# Substitutions in a minibinder against a carboxypeptidase regulatory-like domain

The target, from a Planctomycetia carboxypeptidase regulatory-like domain-containing protein, has the sequence: MSSIRLGSVASLVIAASFALGCSGQDPNRGQITGLVEVDGQPAAKGAIAFTPVDGNSPASGGDIVDGRYTVNAFTGPSKVAIRVPKVVGQRKLYDTPDSPIQSVMEESLPPQFNDETTLTYDVKPGPNEQNFSLKTK

The starting design is an 83-residue minibinder: MSKFYLALNIFKKNGKKYLQLFKGGKEVAYVEEKDLKDLEEKLKEYLSDKLIKYVKKKFLEFIKDPKAKVSGGVPLKTIYFEQ

Here is the predicted structure of the unmutated complex.
């Protein structure tokens, strides 16, 4: 069992994966899992964030790996931001003939999925499943 | 050598303003406005001086604007890749 209480800052109640009382769920937290696809393919690597729309609680984030993600977020409506990089070029790291090659990366998703997101999700207490199928055009 | 996205969330609770910073999907800073002067020291392990100055600038803009809405929203437009 874990409970989180940090010094002088506001603390969060942790919904644990175990139940010690009758209910066992934290009504203030939900765990969201799911798959993120871009243009029909699982996103190899990226990031997803759930930010409460009321602005009164911290945002929660998770890495996307092989399309899959897990985030523990506050319950209620959240805006969702998704970022997925793509390789757009290569360059030498140093100005030498045998320099290593570095990939150049840019965001692959349009702003409606991140900086200007229109994605929302109403996080329920306990387990949630939410997939995203996004297009770059 | 690691690649990451940098995201900033700023929110207000009980009259106090807070900054969260994410590197990719992971929170790397969570500070109250009163601790802003210590932010550079906390972030030097993770970010370049240029990025730290940018994050401080964005947070100060939010703190000093009495009409700023708490975004509760998607963080900064900044995406950084480190070598």

The site centres on a target loop, Asp54 to Ala59, and the following strand bearing Gly62 and Asp63. Binder residues Asn9, Phe11, Gln20 and Phe22 lie against the loop, while Lys12 and Gly25 form backbone hydrogen bonds with target Gly55 and Gly62, respectively. Binder Lys3 and Tyr5 reach a second patch, comprising target Arg83, Pro85 and Met105. Every structure and binding outcome here comes from computation rather than experiment.

## Round 1: Gly24 to Glu and Val74 to Met

Together, these substitutions loosen the predicted hold on the target relative to the starting design. Of the two loop residues, Glu24 still grazes target Ala47 but no longer Asp63, and Met74 loses valine's faint contact with target Asp115. The binder shifts, breaking the Gly25 bond to target Gly62 and separating Tyr5 from target Pro85. Neither substitution can be blamed alone.

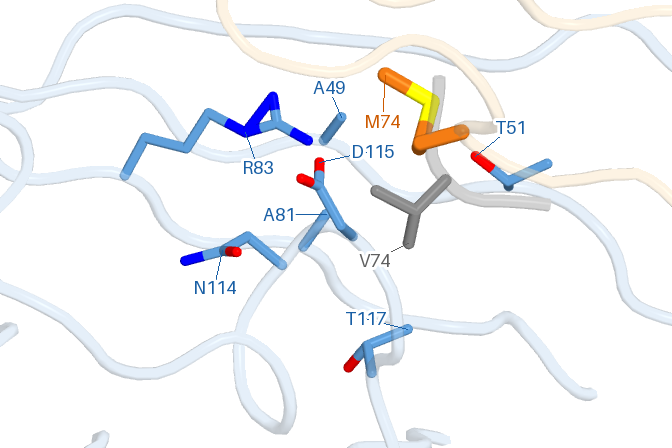
Val74 to Met, with the old side chain gray, the new one orange, and target residues, including Arg83 and Asp115, blue. These views use one predicted model apiece and draw its polar contacts as dashes; the discussion ignores those that don't recur across predictions.

## Round 2: Gln20 to Asn

Next to the current lead, the Asn20 variant is predicted to bind far worse. Gln20, on the second strand, rests against target Pro58 and Ala59 and hydrogen-bonds to the Ala59 backbone. The variant cannot be placed reliably, perhaps because an amide on a side chain one methylene shorter cannot reach that backbone.

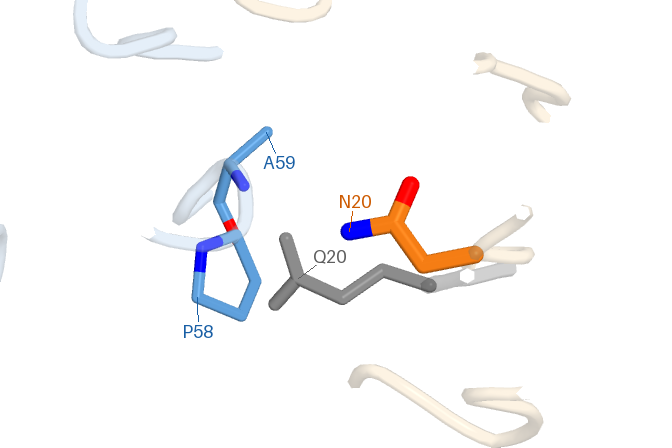
Gln20 to Asn beside target Pro58 and Ala59.

## Round 3: Gly25 to Ala

This substitution amounts to a predicted setback. Gly25, in a loop, hydrogen-bonds through its backbone to target Gly62 and Asp63. Alanine touches both, along with target Ala47, but the pose shifts and the bonds disappear. The added methyl group may prevent the close approach they require.

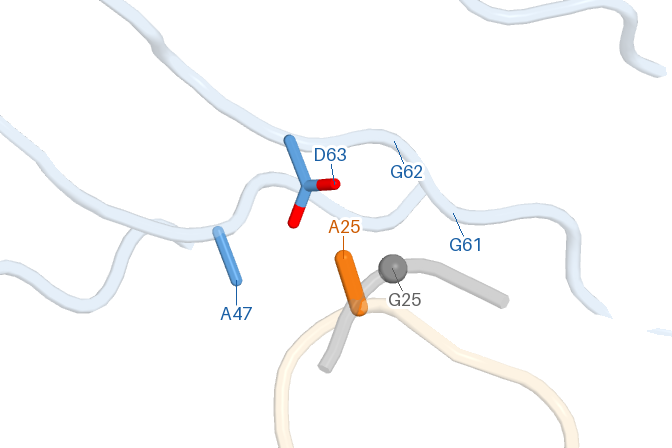
Gly25 to Ala among target Ala47, Gly61, Gly62 and Asp63.

## Round 4: Ile79 to His

Histidine here is expected to strengthen the complex, and the variant becomes the current lead. Neither residue at this loop position contacts the target steadily, so the benefit appears indirect. In the shifted pose, binder Tyr30 meets target Pro58, Thr78 meets target Glu107, and Tyr80 replaces Tyr5 against target Pro85.

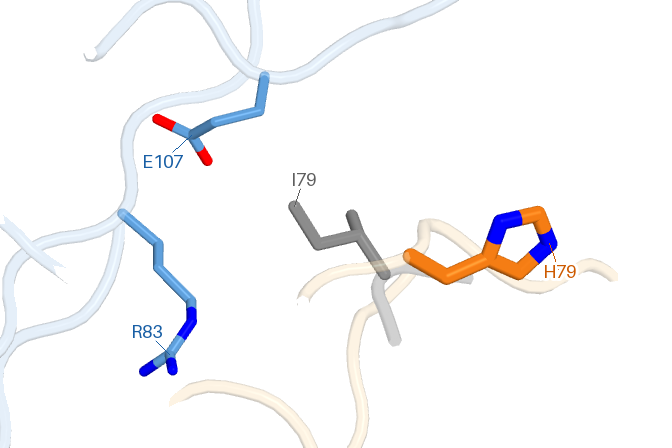
Ile79 to His, shown with target Arg83 and Glu107.

## Round 5: Lys3 to Glu and Gln20 to Ile

If both substitutions are made, the current lead remains by far the better predicted binder. Glu3 loses the contact lysine makes with target Met105. Ile20, whose side chain cannot hydrogen-bond, leaves target Pro58 and Ala59 for Phe74 in a different pose. Either loss could contribute.

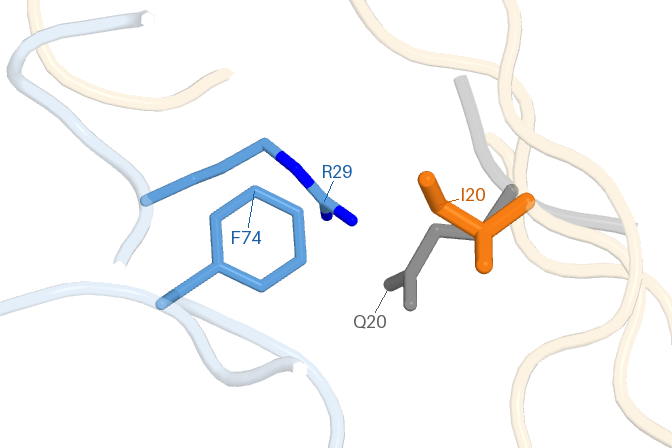
Gln20 to Ile near target Arg29 and Phe74, with the old binder superposed on the new pose.

## Round 6: Leu76 to Lys

Lysine leaves the modelled hold much looser than that of the current lead. Leu76, in a loop, only brushes target Asp115, and lysine brushes Asp115 and Glu116 without forming a salt bridge. The accompanying shift may explain the cost: binder Tyr80 gains target Met105, but Lys12 loses its bond to target Gly55, and Thr78 parts from target Glu107 and Asp115.

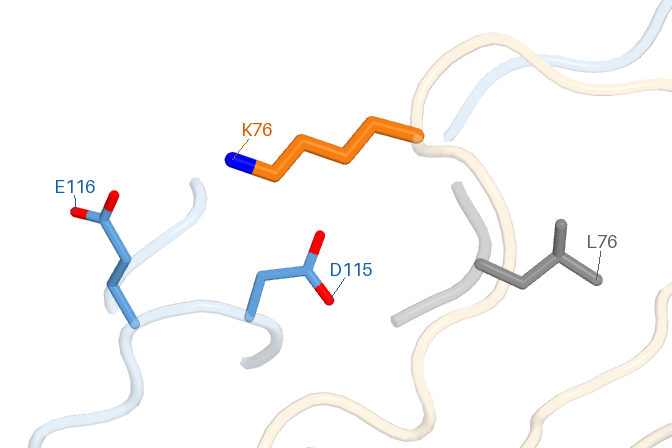
Leu76 to Lys near target Asp115 and Glu116, with the old binder superposed on the new pose.

## Round 7: Phe22 to Tyr and Ser71 to Asn

Compared with the current lead, this variant is computed to bind far worse. Phe22, on the second strand, lies against target Ala59 and Ser60, whereas loop residue Ser71 skims target Asp54 and Gly55. Both replacements add polar bulk, but without a dependable pose the cause remains unresolved.

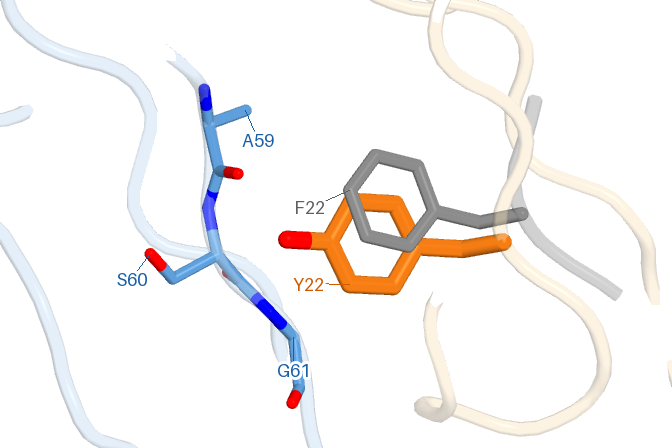
Phe22 to Tyr, overlaid on the earlier pose beside target Ala59, Ser60 and Gly61.

## Round 8: Gly24 to Ala

The predicted result is a large setback. Gly24 makes only marginal contact with target Ala47 and Asp63, yet the alanine variant has no convincing placement. Glycine's backbone freedom may help position neighbouring Gly25 in this lead, though the contacts alone do not explain the loss.

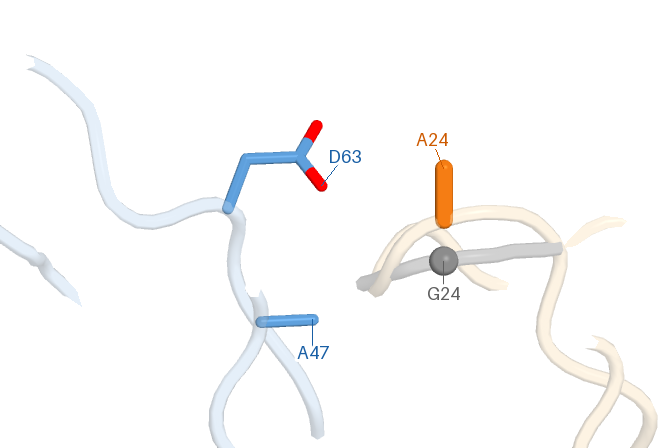
Gly24 to Ala, overlaid on the earlier pose beside target Ala47 and Asp63.

## Round 9: Lys13 to Thr

Threonine is expected to weaken the complex relative to the current lead. The substitution removes a charge and adds a branched side chain to a loop, but both residues merely graze target Asn56, so the contacts offer no explanation.

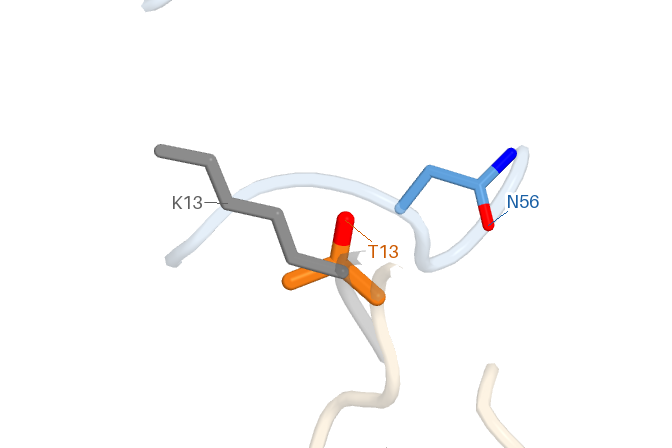
Lys13 to Thr beside target Asn56.

## Round 10: Asn9 to Gly and Gly24 to Asp

With these substitutions, the variant falls far behind the current lead in predicted binding. Gly9, on the first strand, gives up asparagine's contact with target Ala59, and Asp24 only skims target Asp63. The shifted binder gains contacts with target Gly55, Asn56 and Pro58. However, Gln20 loses its packing against target Ala59, Phe22 leaves target Ser60, and Gly25 loses its bond to target Asp63.

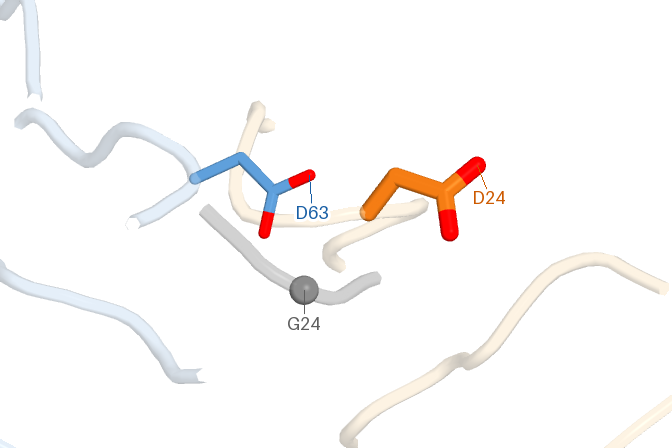
Gly24 to Asp near target Asp63, with the old binder superposed on the new pose.

## Round 11: Phe11 to Lys

This substitution greatly loosens the predicted hold compared with the current lead. Phe11, on the first strand, covers target Ser57 and Pro58, whereas the lysine variant finds no reliable pose. A charged side chain probably suits the nonpolar proline ring poorly.

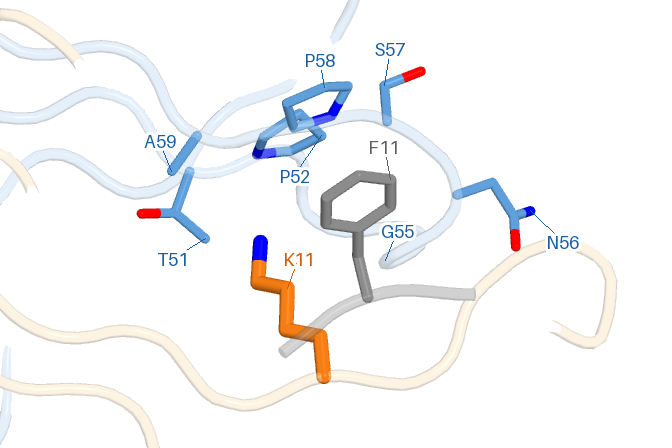
Phe11 to Lys, overlaid on the earlier pose near target residues including Ser57 and Pro58.

## Round 12: Lys3 to Phe and Phe11 to Leu

This variant is predicted to bind better than the current lead and replaces it, retaining His79. Where Lys3 touches only target Met105, Phe3 reaches from the N-terminal loop to Gly46, Ala47 and Pro85 as well, a largely nonpolar patch suited to an aromatic ring. Leu11 preserves the packing against target Ser57 and Pro58.

As the pose shifts, binder Lys12 and Tyr18 settle against target Gly55 and Pro58, while Asn9 and Gln20 lose their packing against that loop. The Phe3 contacts are suggestive, but neither substitution is tested alone.

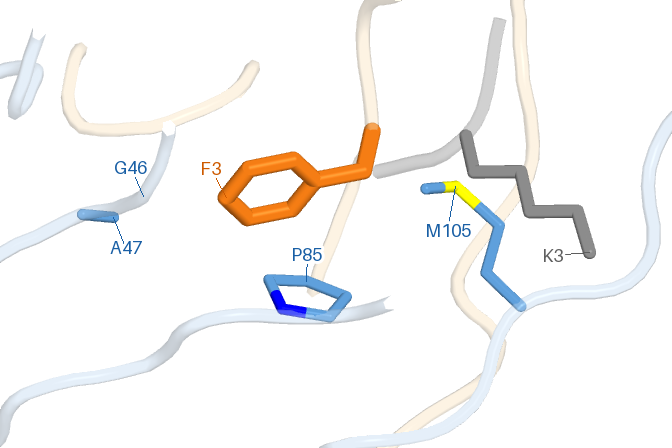
Lys3 to Phe among target Gly46, Ala47, Pro85 and Met105, with the old binder superposed on the new pose.

## Round 13: Leu76 to Lys and His79 to Phe

The pair is computed to be roughly neutral and is not carried forward. Leu76 now has no steady target contact, Lys76 just reaches target Asp115, and neither residue at position 79 engages the target. The contrast with round 6 suggests that the cost of Lys76 depends on the surrounding sequence or pose.

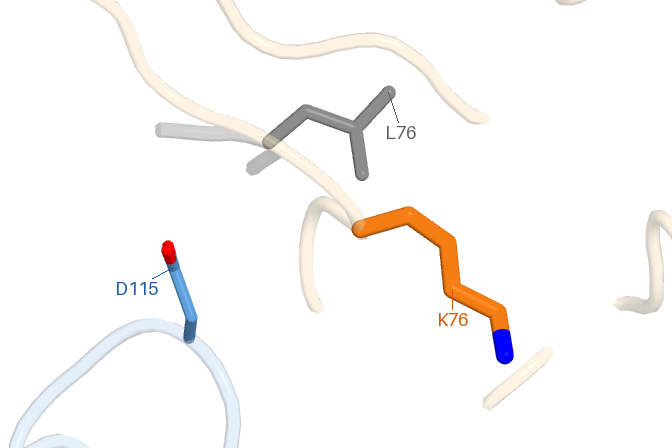
Leu76 to Lys beside target Asp115.

## Round 14: Lys23 to Arg

Arginine is expected to leave the complex about as stable, and the current lead stands. Both side chains at this second-strand position are positive and only brush target Asp63, consistent with a conservative exchange at the edge of the interface.

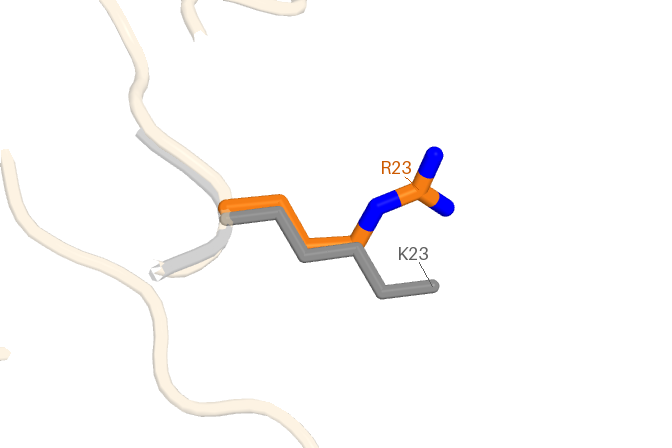
Lys23 to Arg, with no target residue close enough to be drawn.

## Round 15: Gln20 to Asp

If aspartate is introduced, the current lead remains much the better predicted binder. Gln20 still hydrogen-bonds to the backbone of target Ala59 in the lead, whereas the variant has no trustworthy pose. Aspartate is shorter, charged and lacks the amide donor, so it plausibly cannot keep this bond.

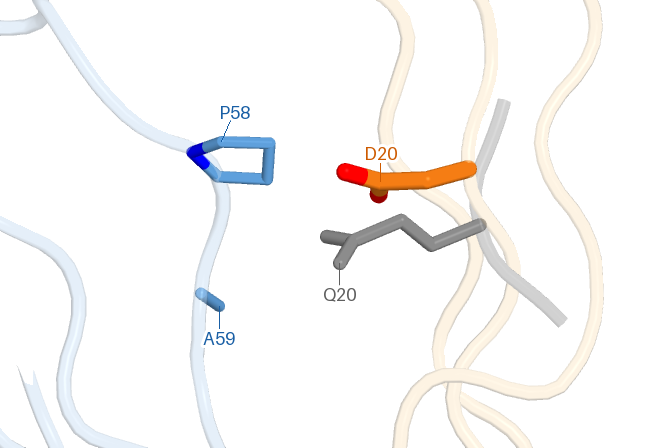
Gln20 to Asp, overlaid on the earlier pose beside target Pro58 and Ala59.

## Round 16: Leu8 to Glu and Gly24 to Asp

These substitutions leave the predicted hold about as it was and are not retained. Position 8, on the first strand, makes no steady target contact with either residue. Asp24 replaces glycine's marginal contacts with a salt bridge to target Lys45 and a backbone bond to target Asp63, and Phe3 also reaches Lys45. Binder Gly25 loses its own bond to Asp63, which may offset these gains.

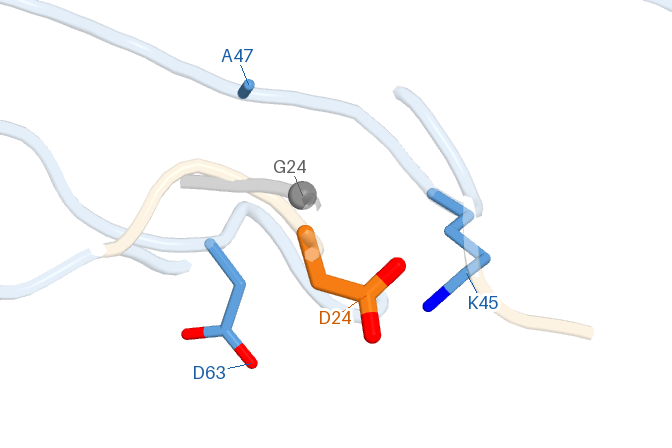
Gly24 to Asp among target Lys45, Ala47 and Asp63.

## The final design: Lys3 to Phe, Phe11 to Leu and Ile79 to His

The best design overall comes from round 12. It has a confidently modelled interface and is predicted to bind far better than the starting design.

Its sequence is: MSFFYLALNILKKNGKKYLQLFKGGKEVAYVEEKDLKDLEEKLKEYLSDKLIKYVKKKFLEFIKDPKAKVSGGVPLKTHYFEQ

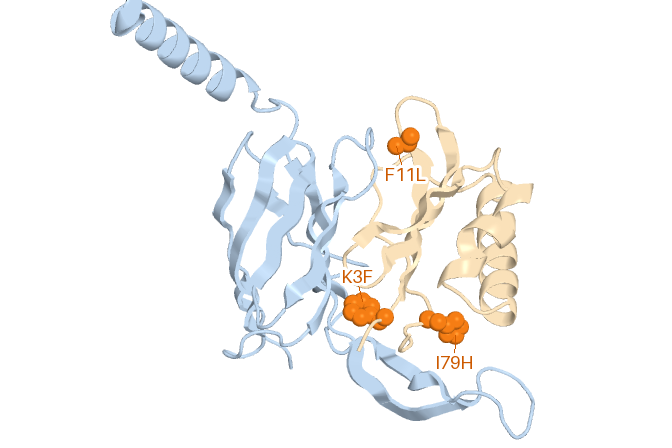
The final complex, with the target pale blue, the binder pale orange and the substituted side chains as orange spheres.

The predictions favor nonpolar cover over two target patches. Binder Phe3 and Tyr80 share the surface around target Pro85 and Met105, with Tyr5 and Tyr80 against target Arg83. A hydrophobic residue at position 11, leucine or phenylalanine, joins Tyr18 and Tyr30 around target Pro58. Histidine is preferred to isoleucine at position 79, apparently indirectly.

They also favor preserving hydrogen bonds to the target backbone, from binder Lys12 to Gly55, Gln20 to Ala59 and Gly25 to Gly62. Glutamine is best kept at position 20, since every variant replacing it fares far worse. Other substitutions to avoid are lysine at 11, threonine at 13 and alanine at 24 or 25. Asp24 and Lys76 are tolerated only in some combinations, with no predicted gain.